Scientist: This site on a glutaredoxin family protein mixes greasy side chains with exposed backbone, so an antibody has to cover nonpolar surface without stranding polar groups. How does ours go about it?

The target sequence is: MTVTVYSTPTCPYCKLAKTFLKEHKIAFTDIDVSADSEKSEEMIKKTGQMGVPVIEIGDETIIGYDEKKMRKALGIK

The starting antibody Fv is: VH: EVQLVESGGGLVQPGRSLTLSCGASGFTSDHSIMHWVRQAPGKGLEWVSGILQVVDFTGYADSVKGRFIISRDNAKNSLYLHMRSLTAEDTALYYCAKDSEERLGFNIYLGYWGQGTLVTVSS VL: QSVLTQPPSVSAAPGQKVAISCSGSTSNLEGMSVSWYQQFPGTAPKLLLYDTNKRPSGIPDRFSGSKSGTSATLGITGLQTGDEAVYFCSTPNFIEMSVLFGGGTKLTVL

Here is the predicted structure of the unmutated complex.
Amino acid sequence: MTVTVYSTPTCPYCKLAKTFLKEHKIAFTDIDVSADSEKSEEMIKKTGQMGVPVIEIGDETIIGYDEKKMRKALGIK
Amino acid sequence: EVQLVESGGGLVQPGRSLTLSCGASGFTSDHSIMHWVRQAPGKGLEWVSGILQVVDFTGYADSVKGRFIISRDNAKNSLYLHMRSLTAEDTALYYCAKDSEERLGFNIYLGYWGQGTLVTVSS
Amino acid sequence: QSVLTQPPSVSAAPGQKVAISCSGSTSNLEGMSVSWYQQFPGTAPKLLLYDTNKRPSGIPDRFSGSKSGTSATLGITGLQTGDEAVYFCSTPNFIEMSVLFGGGTKLTVL
């Protein structure tokens, strides 16, 4: 299961999402969309919007920090 | 139910300091940003500051940077705005507000508001 | 400076409909979710719409929202005198984690 987080360094809800993943020992790729315009455009094409965090868990794409959706997609209680 | 009650407003002279308080109840999570929003008499809304303490986030509008400090005491469930070097342009009704619901992040929308506390900066 | 532009005022008769516009840019509106706030005289603002077109519990379906390009619209049908208020649009800035408000539109029902 692949987990990717599109984020910026200053985004507080991005930090919250990454803290959640770390606390549950979930490995993830962190993509800084403020430093990589190509990745920023990729995120926008996938989601139709510019906001972060965007969290991909396998085939599931979660827009924003949504702990219930993250738990469901990760199979954790 | 979420309740936000502001206090600490009043009449102050330019150049002076004032601290506003917001007592909060009806929620247990510190996972949503709390905000100060102000409204000058007869004018529109202006975001002032926000805090998410669990990740050490504070944010400020350019008009108040360096003069205002937002803080939160989770034990008291209280939000503060420490205002220094006040000018007439800071005269406003100051609202405490909170991001809505459990859907956090992408959409910052202020689902909960207090009644406001008036700050008048006049010589 | 980033600005959301609203007309200062609009008016319509009871029972009619009105549209309140909110104009911005690609970065401060088109790419963002829009929220709307209703403020009666002497009261705090109240969340009216979020995520561009979603209504919180208790908001009747005669309030609707849409977005096209760099413009968002609050639509109100079946106008009532109780709808007289100031309406603000708002968008977030996820980089700065700040909140941008439009200047407000005063609705008069006459």
């Amino acid at each position: 299961m692949t987990v990717t987080v599109y984020s910026t360094p200053t985004c507080p809800y991005c930090k919250l999402a990454k803290t959640f993943l770390k606390e549950h020992k979930i490995a993830f790729t962190d993509i800084d969309v403020s430093a990589d315009s190509e990745k920023s455009e990729e995120m926008i094409k996938k989601t139709g919007q510019m906001g972060v965090p965007v969290i991909e868990i396998g085939d599931e794409t979660i827009i924003g920090y949504d702990e219930k959706k993250m738990r469901k997609a990760l199979g954790i209680k | 139910e979420v309740q936000l009650v502001e206090s600490g407003g009043g009449l102050v002279q330019p150049g002076r300091s004032l601290t506003l308080s917001c007592g909060a109840s009806g929620f247990t999570s510190d996972h949503s940003i709390m905000h100060w929003v102000r409204q000058a008499p007869g004018k529109g809304l202006e975001w002032v500051s926000g805090i998410l303490q669990v990740v050490d986030f504070t944010g400020y509008a350019d008009s108040v940077k360096g003069r205002f400090i937002i803080s939160r005491d989770n034990a008291k469930n209280s939000l503060y705005l420490h205002m220094r070097s006040l000018t007439a342009e800071d005269t406003a009704l100051y609202y405490c507000a909170k991001d809505s619901e459990e859907r956090l992040g992408f959409n910052i929308y202020l689902g909960y508001w207090g009644q406001g506390t008036l700050v008048t900066v006049s010589s | 400076q980033s600005v959301l532009t609203q007309p200062p005022s609009v008016s319509a008769a009871p029972g009619q409909k009105v549209a309140i516009s909110c104009s911005g840019s690609t970065s401060n509106l088109e790419g963002m979710s829009v929220s709307w706030y209703q403020q009666f005289p002497g009261t705090a603002p109240k969340l009216l719409l979020y995520d561009t077109n979603k209504r919180p519990s208790g908001i009747p379906d005669r309030f609707s929202g849409s977005k096209s390009g760099t413009s968002a619209t609050l639509g109100i049908t079946g106008l009532q005198t109780g709808d007289e208020a100031v309406y603000f649009c708002s968008t977030p800035n996820f980089i700065e984690m700040s909140v941008l408000f439009g200047g407000g539109t005063k609705l008069t029902v006459l």

Colleague: Numbering runs sequentially along each chain. Heavy-chain loops surround target Pro12 and Tyr13 and reach toward Ile63 and Tyr65, while the light chain meets target Thr10, Met50 and Gly51. Every structure and every effect on binding here is a computed prediction, not a measurement.

Scientist: Is heavy-chain Phe57Trp worth making?

Colleague: Probably, yes; a gain in binding is predicted. Phenylalanine only rests against target Pro12. Tryptophan keeps that contact and adds a hydrogen bond to the target's Thr10 backbone, which its ring NH makes possible. That likely outweighs heavy-chain Val55 losing touch with Pro12. This mutant becomes the running best.

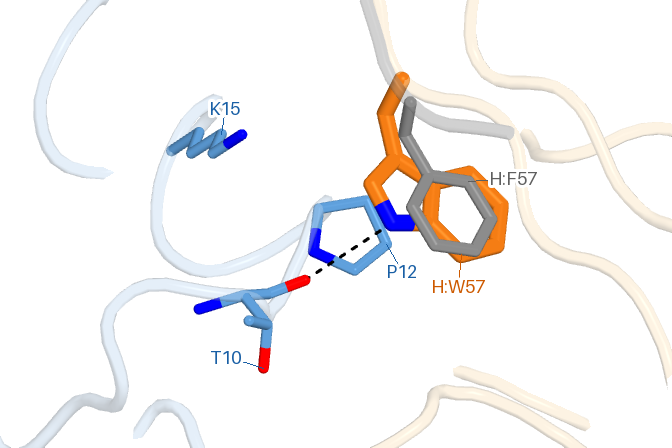
Heavy-chain Phe57Trp near target Thr10, Pro12 and Lys15, with the old side chain gray, the new one orange and target residues blue. Here and below, any dashes link polar atoms that lie close in one sampled model; some don't hold up in repeat predictions, and the text doesn't count them.

Scientist: How would heavy-chain His31Gly/Trp57Met with light-chain Met97Leu change the interaction?

Colleague: It would weaken it greatly, by prediction. No reliable pose emerges. The replacements remove the histidine touching target Leu16 and Glu67, the tryptophan bonding to Thr10 and the methionine against Cys11 and Pro12, so blame cannot be assigned.

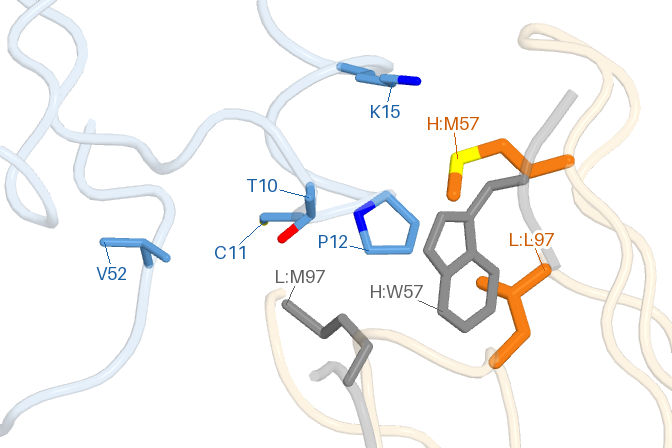
Heavy-chain Trp57Met and light-chain Met97Leu near target Thr10, Cys11, Pro12 and Val52.

Scientist: If we introduce heavy-chain Ile33Tyr/Asn107Tyr, should the binder improve?

Colleague: No, expect a steep decline. Both original residues lie against target Tyr13, and Ile33 also touches Pro12. Adding large rings might crowd that spot, but the pose is too uncertain to tell.

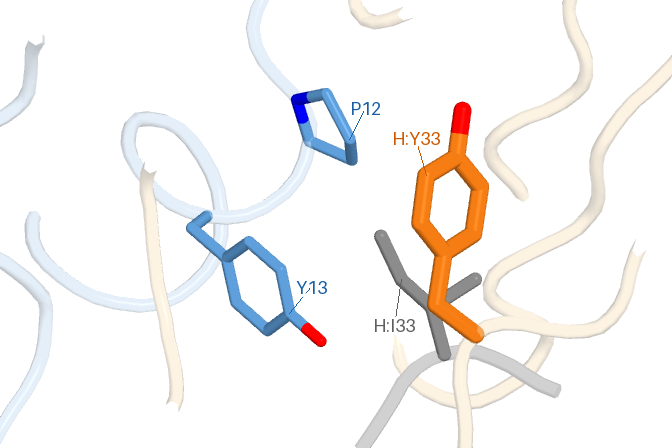
Heavy-chain Ile33Tyr beside target Pro12 and Tyr13.

Scientist: How do you rate light-chain Met97Tyr for binding?

Colleague: Neutral, the prediction says. Tyrosine keeps methionine's contacts with target Cys11 and Pro12, reaches Tyr13 and hydrogen-bonds to the Val52 backbone. Why that brings no gain is unclear, and methionine stays.

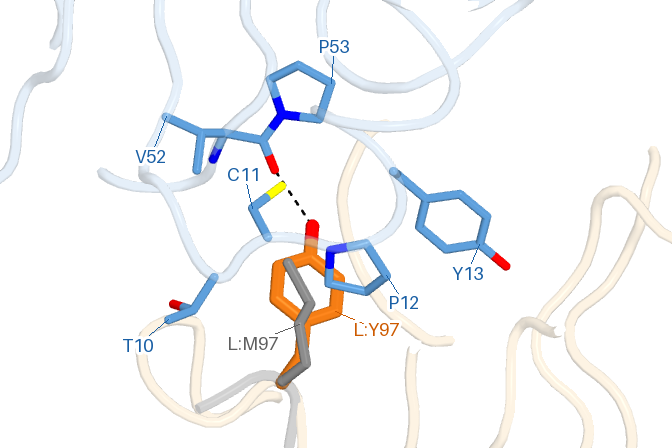
Light-chain Met97Tyr near target Cys11, Pro12, Tyr13 and Val52.

Scientist: Does heavy-chain Ser32Arg with light-chain Phe94Thr/Met97Asn improve complementarity?

Colleague: Yes, modelled binding improves. Arg32 leans on target Tyr13, which serine only grazed. Thr94 trades phenylalanine's contact with target Gly51 for packing and a backbone hydrogen bond at Val52. Asn97 leaves Cys11, keeps Pro12 and bonds to Thr10, although light-chain Ile95 loses its own bond there. Small polar groups plausibly suit these exposed loops, but the credit is shared. This is now the running best.

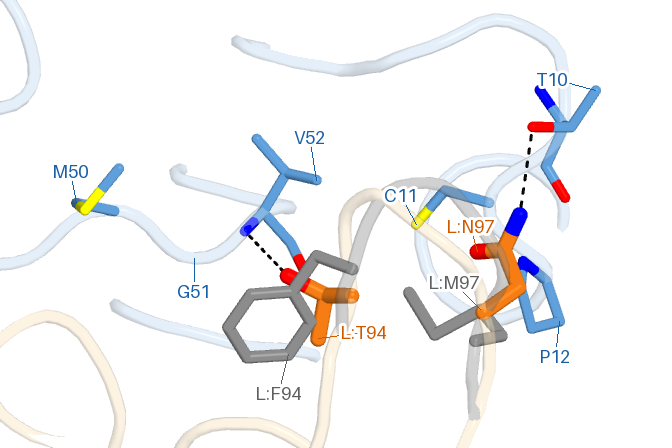
Light-chain Phe94Thr/Met97Asn near target Thr10, Pro12, Gly51 and Val52.

Scientist: What about heavy-chain Arg32Thr/Gly105Met with light-chain Thr94Ser? Worth it?

Colleague: Probably not; binding is predicted to fall. Met105 spreads over target Gly51, Val52, Ile63 and Gly64, but heavy-chain Phe106 loses its hold nearby. Thr32 hardly reaches Tyr13, and Ser94 lets go of Val52. New contacts from heavy-chain Asp99 and Leu104 apparently fail to compensate.

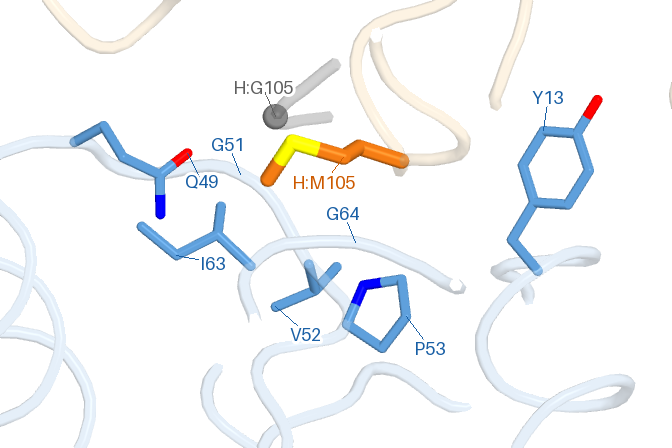
Heavy-chain Gly105Met near target Gly51, Val52, Ile63 and Gly64, with the old binder laid onto the new pose.

Scientist: What would heavy-chain Asp99Thr do to the interaction?

Colleague: It is predicted to weaken it severely, leaving no dependable pose. Aspartate in the third heavy-chain loop hydrogen-bonds to target Tyr13. A carboxylate is a good acceptor for a tyrosine hydroxyl, and neutral threonine is probably a poor substitute.

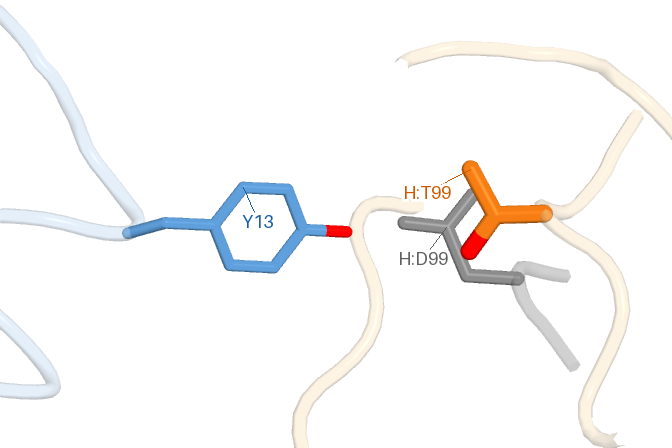
Heavy-chain Asp99Thr beside target Tyr13.

Scientist: With heavy-chain Gly105Met alone, should we expect improvement?

Colleague: No, expect a large decline. Glycine just brushes target Ile63, Gly64 and Tyr65, whereas methionine settles against Ile63. That contact does not explain the loss; perhaps this loop, as it stands, accommodates a long side chain badly.

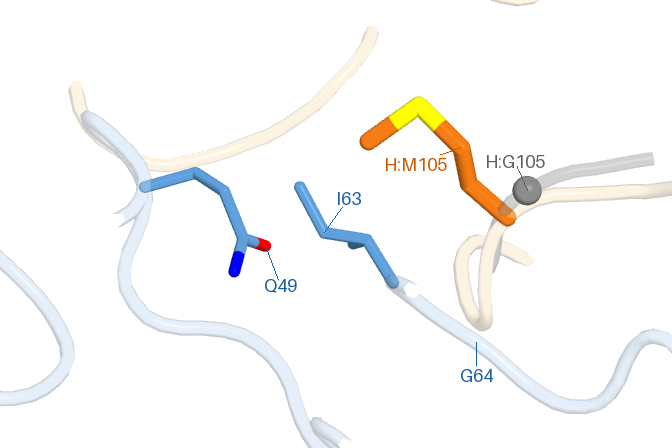
Heavy-chain Gly105Met near target Gln49, Ile63 and Gly64.

Scientist: Rate light-chain Asn97Tyr as a modification.

Colleague: Most likely neutral for predicted binding. Tyrosine keeps target Pro12 but gives up asparagine's hydrogen bonds to Thr10. Light-chain Ile95 regains its Thr10 bond and touches Thr8, which may even things out. Asparagine stays, though the position seems tolerant.

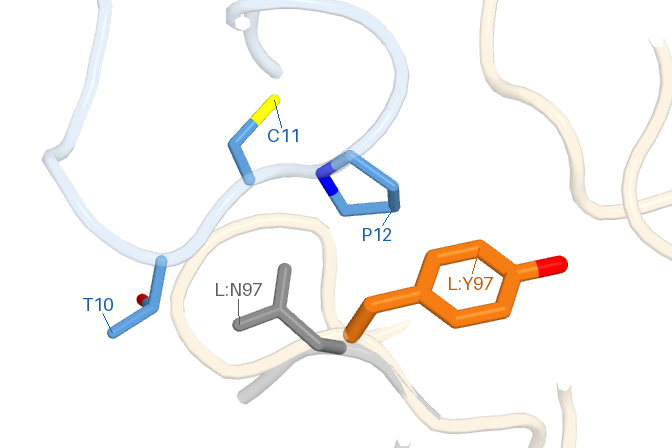
Light-chain Asn97Tyr near target Thr10, Cys11 and Pro12.

Scientist: Does heavy-chain Arg32Trp/Arg103His/Gly105Val give a better fit?

Colleague: No, computed binding worsens sharply. Trp32 loses arginine's packing on target Tyr13, His103 skims Asp66 as arginine did, and Val105 only grazes Pro53 and Gly64. No firm contact is gained, but no single cause stands out.

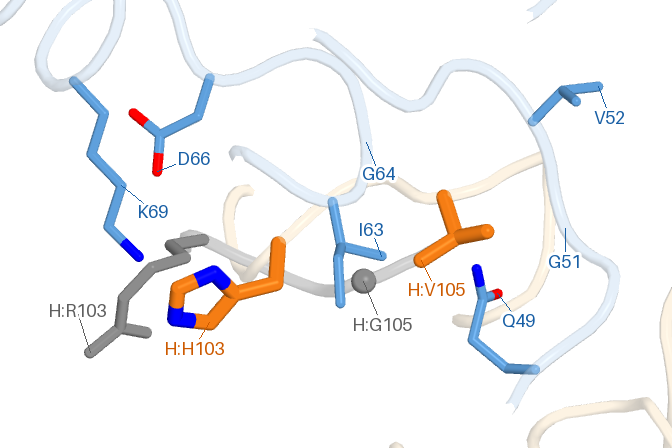
Heavy-chain Arg103His/Gly105Val near target Ile63, Gly64 and Asp66, with the old binder laid onto the new pose.

Scientist: Is heavy-chain Gly105Met with light-chain Asn93Asp worthwhile?

Colleague: Probably not; a large drop in binding is predicted. Light-chain position 93 makes no lasting target contact either way. Met105 covers target Gly51, Ile63 and Gly64. Heavy-chain Phe106 gains a backbone bond to Val52 but leaves Gln49 and Ile63, and heavy-chain Arg32 leaves Tyr13. Methionine may be competing with its neighbour for space.

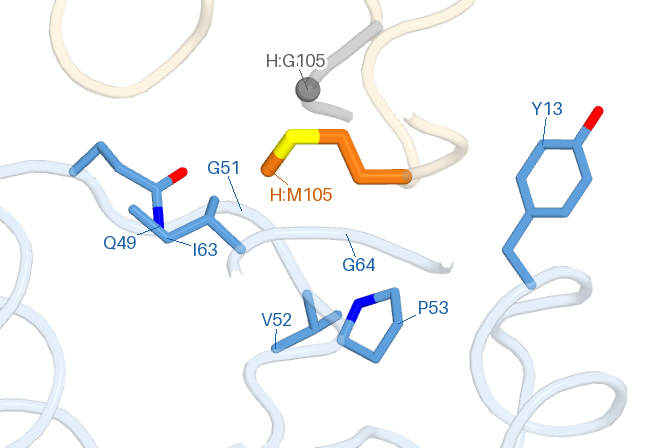
Heavy-chain Gly105Met near target Gln49, Gly51, Ile63 and Gly64, with the old binder laid onto the new pose.

Scientist: How would heavy-chain Asp99Leu affect the interaction?

Colleague: It would weaken it greatly in the model. Leucine touches target Tyr13 but cannot hydrogen-bond to it, and heavy-chain Arg32 and Leu52 shed contacts despite gains elsewhere. Together with the threonine result, this suggests that Tyr13 needs a strong acceptor here.

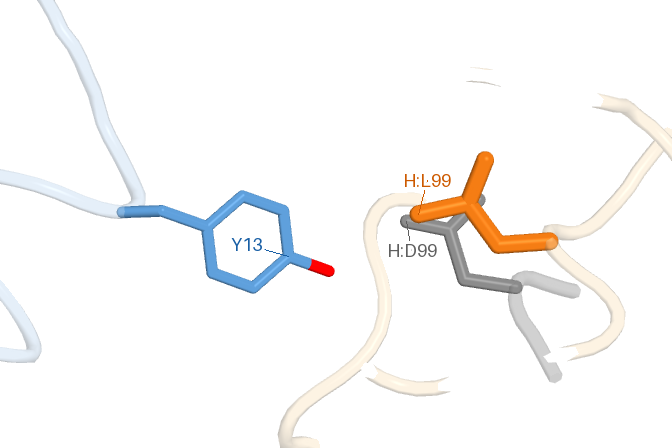
Heavy-chain Asp99Leu beside target Tyr13.

Scientist: If we make light-chain Gly31Met, should binding improve?

Colleague: No, expect a decline. The backbone hydrogen bond to target Met50 survives, and the new side chain packs against that same residue. The contacts leave the loss unexplained, though the loop may prefer glycine's flexibility.

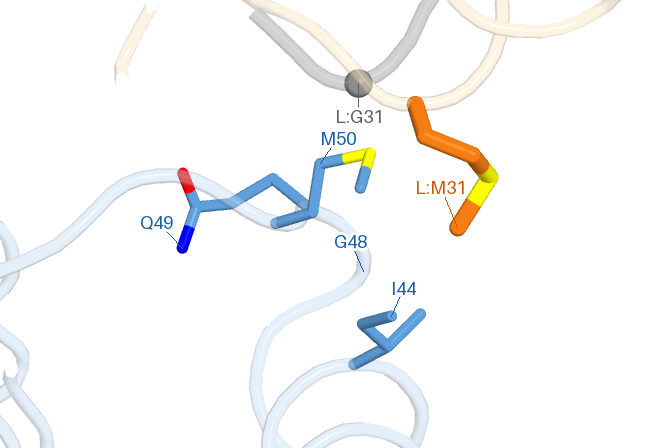
Light-chain Gly31Met near target Gln49 and Met50.

Scientist: What is your rating of heavy-chain Ile33Val/Leu104Phe?

Colleague: Harmful to predicted binding, most likely. Valine keeps isoleucine's contacts with target Pro12 and Tyr13, backbone bond included. Position 104 goes from brushing target Tyr65 to brushing Ile63 and Asp66. Valine may fill its space less well, or the ring may sit awkwardly; the contacts do not decide it.

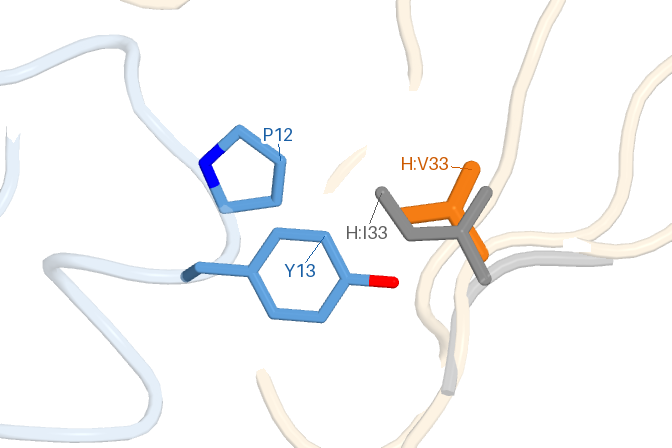
Heavy-chain Ile33Val beside target Pro12 and Tyr13.

Scientist: Does heavy-chain Gly105Thr/Phe106Gln make the surfaces more complementary?

Colleague: Yes, predicted binding improves, and the pose shifts. Thr105 takes over contacts with target Gly51, Val52 and Ile63 that Phe106 made. Gln106 lies against Cys11 and Val52, pairing backbone to backbone with the latter. Heavy-chain Val55, Arg103 and Leu104 gain contacts, while heavy-chain Arg32 and Leu52 and light-chain Gly31 lose some. Removing the ring may make room for a side chain at 105, but neither replacement is tested alone. The pair enters the running best.

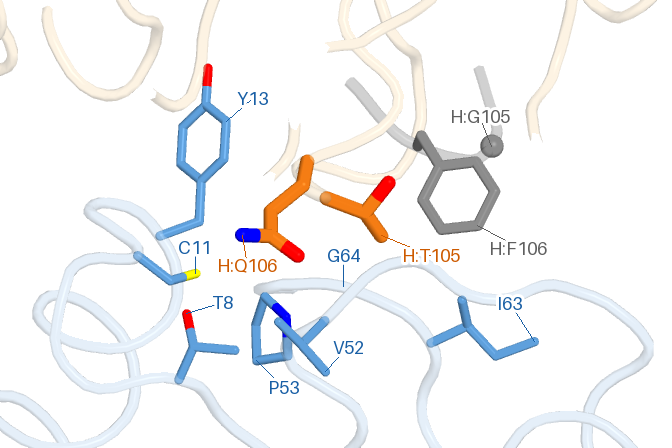
Heavy-chain Gly105Thr/Phe106Gln near target Cys11, Val52 and Ile63, with the old binder laid onto the new pose.

Scientist: Would heavy-chain Trp57Gln/Arg103Leu be worth it?

Colleague: Probably not; binding is predicted to fall steeply, with no trustworthy pose. The mutant gives up tryptophan at target Thr10 and Pro12 and arginine against Ile63. Glutamine can donate a hydrogen bond but has no flat ring to cover proline, which may be part of the problem.

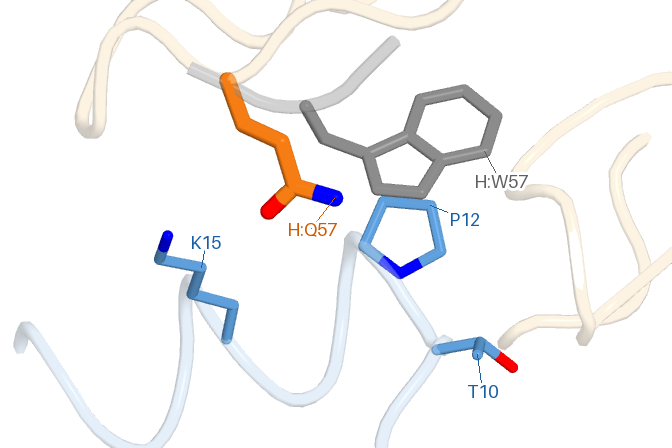
Heavy-chain Trp57Gln near target Thr10, Pro12 and Lys15.

Scientist: How would heavy-chain His31Arg/Leu52Val/Asp99Glu alter things?

Colleague: It would weaken modelled binding greatly. Arg31 keeps target Leu16, reaches Tyr65 and forms a salt bridge with Glu67, while Glu99 still bonds to Tyr13. But Val52 on the heavy chain trades Tyr13 for Leu16, and heavy-chain Trp57 and Asn107 lose hydrogen bonds to target Thr10 and Gln49. The changed side-chain lengths may disturb the fit around Tyr13.

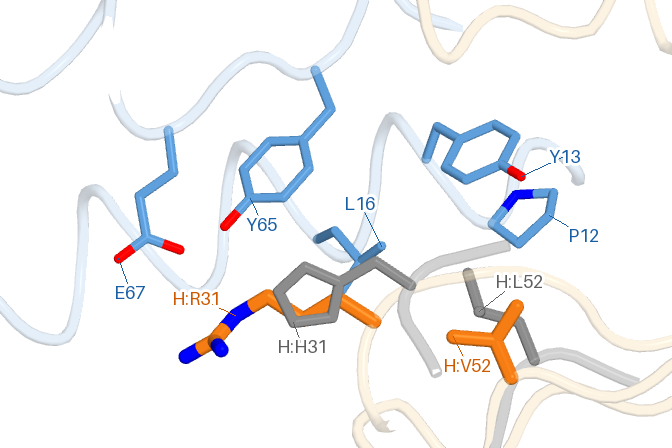
Heavy-chain His31Arg/Leu52Val near target Pro12, Tyr13, Leu16 and Glu67.

Scientist: Should we expect improvement from heavy-chain Leu52Pro?

Colleague: No, expect a decline. Proline keeps target Pro12 but misses Tyr13, and heavy-chain Val55 swaps its backbone bond to target Lys15 for contact with Pro12. Leucine's reach seems useful, since valine also misses the tyrosine.

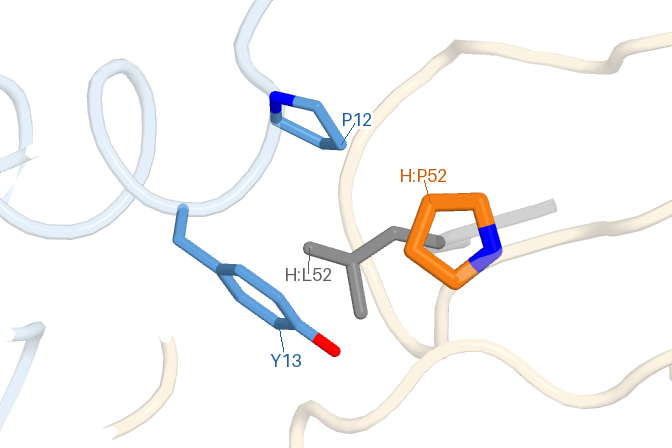
Heavy-chain Leu52Pro beside target Pro12 and Tyr13.

Scientist: Which design comes out best overall?

Colleague: The one carrying heavy-chain Ser32Arg/Phe57Trp/Gly105Thr/Phe106Gln and light-chain Phe94Thr/Met97Asn. It is predicted to bind far better than the start, and its modelled interface is confident.

Its sequence is: VH: EVQLVESGGGLVQPGRSLTLSCGASGFTSDHRIMHWVRQAPGKGLEWVSGILQVVDWTGYADSVKGRFIISRDNAKNSLYLHMRSLTAEDTALYYCAKDSEERLTQNIYLGYWGQGTLVTVSS VL: QSVLTQPPSVSAAPGQKVAISCSGSTSNLEGMSVSWYQQFPGTAPKLLLYDTNKRPSGIPDRFSGSKSGTSATLGITGLQTGDEAVYFCSTPNTIENSVLFGGGTKLTVL

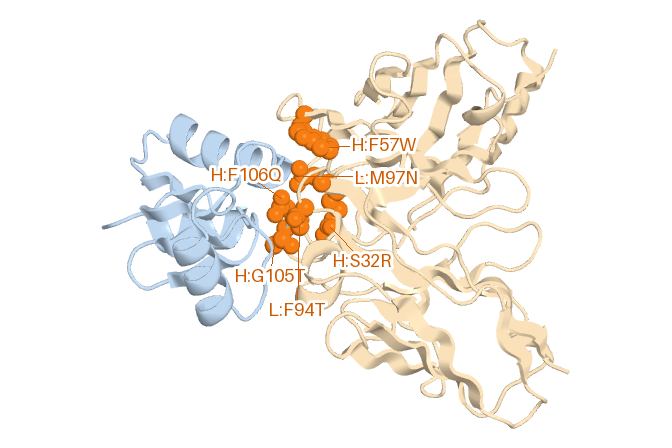
The final complex, with the target pale blue, the binder pale orange and side chains that differ from the start as orange spheres.

Scientist: So what does this target want from a binder?

Colleague: The predictions favor a close, nonpolar fit around target Pro12 and Tyr13, supplied by heavy-chain Ile33 and Leu52, with heavy-chain Asp99 as the tyrosine's hydrogen-bond partner. At heavy-chain 57 they favor a ring that covers Pro12 and donates to the Thr10 backbone. Along target Gly51, Val52 and Ile63, they favor compact, polar heavy-chain Thr105 and Gln106 as a pair, with heavy-chain Leu104 pairing with the Tyr65 backbone. Light-chain 97 accepts asparagine or tyrosine. Heavy-chain Arg32 and light-chain Thr94 arrive in a successful group but make no clear contact in the final pose.

They argue against losing the carboxylate at heavy-chain 99, shortening heavy-chain Leu52, placing methionine at heavy-chain 105 beside Phe106, or swapping light-chain Gly31 for methionine. Extra contact alone is a poor guide here, so check what a replacement costs its neighbours.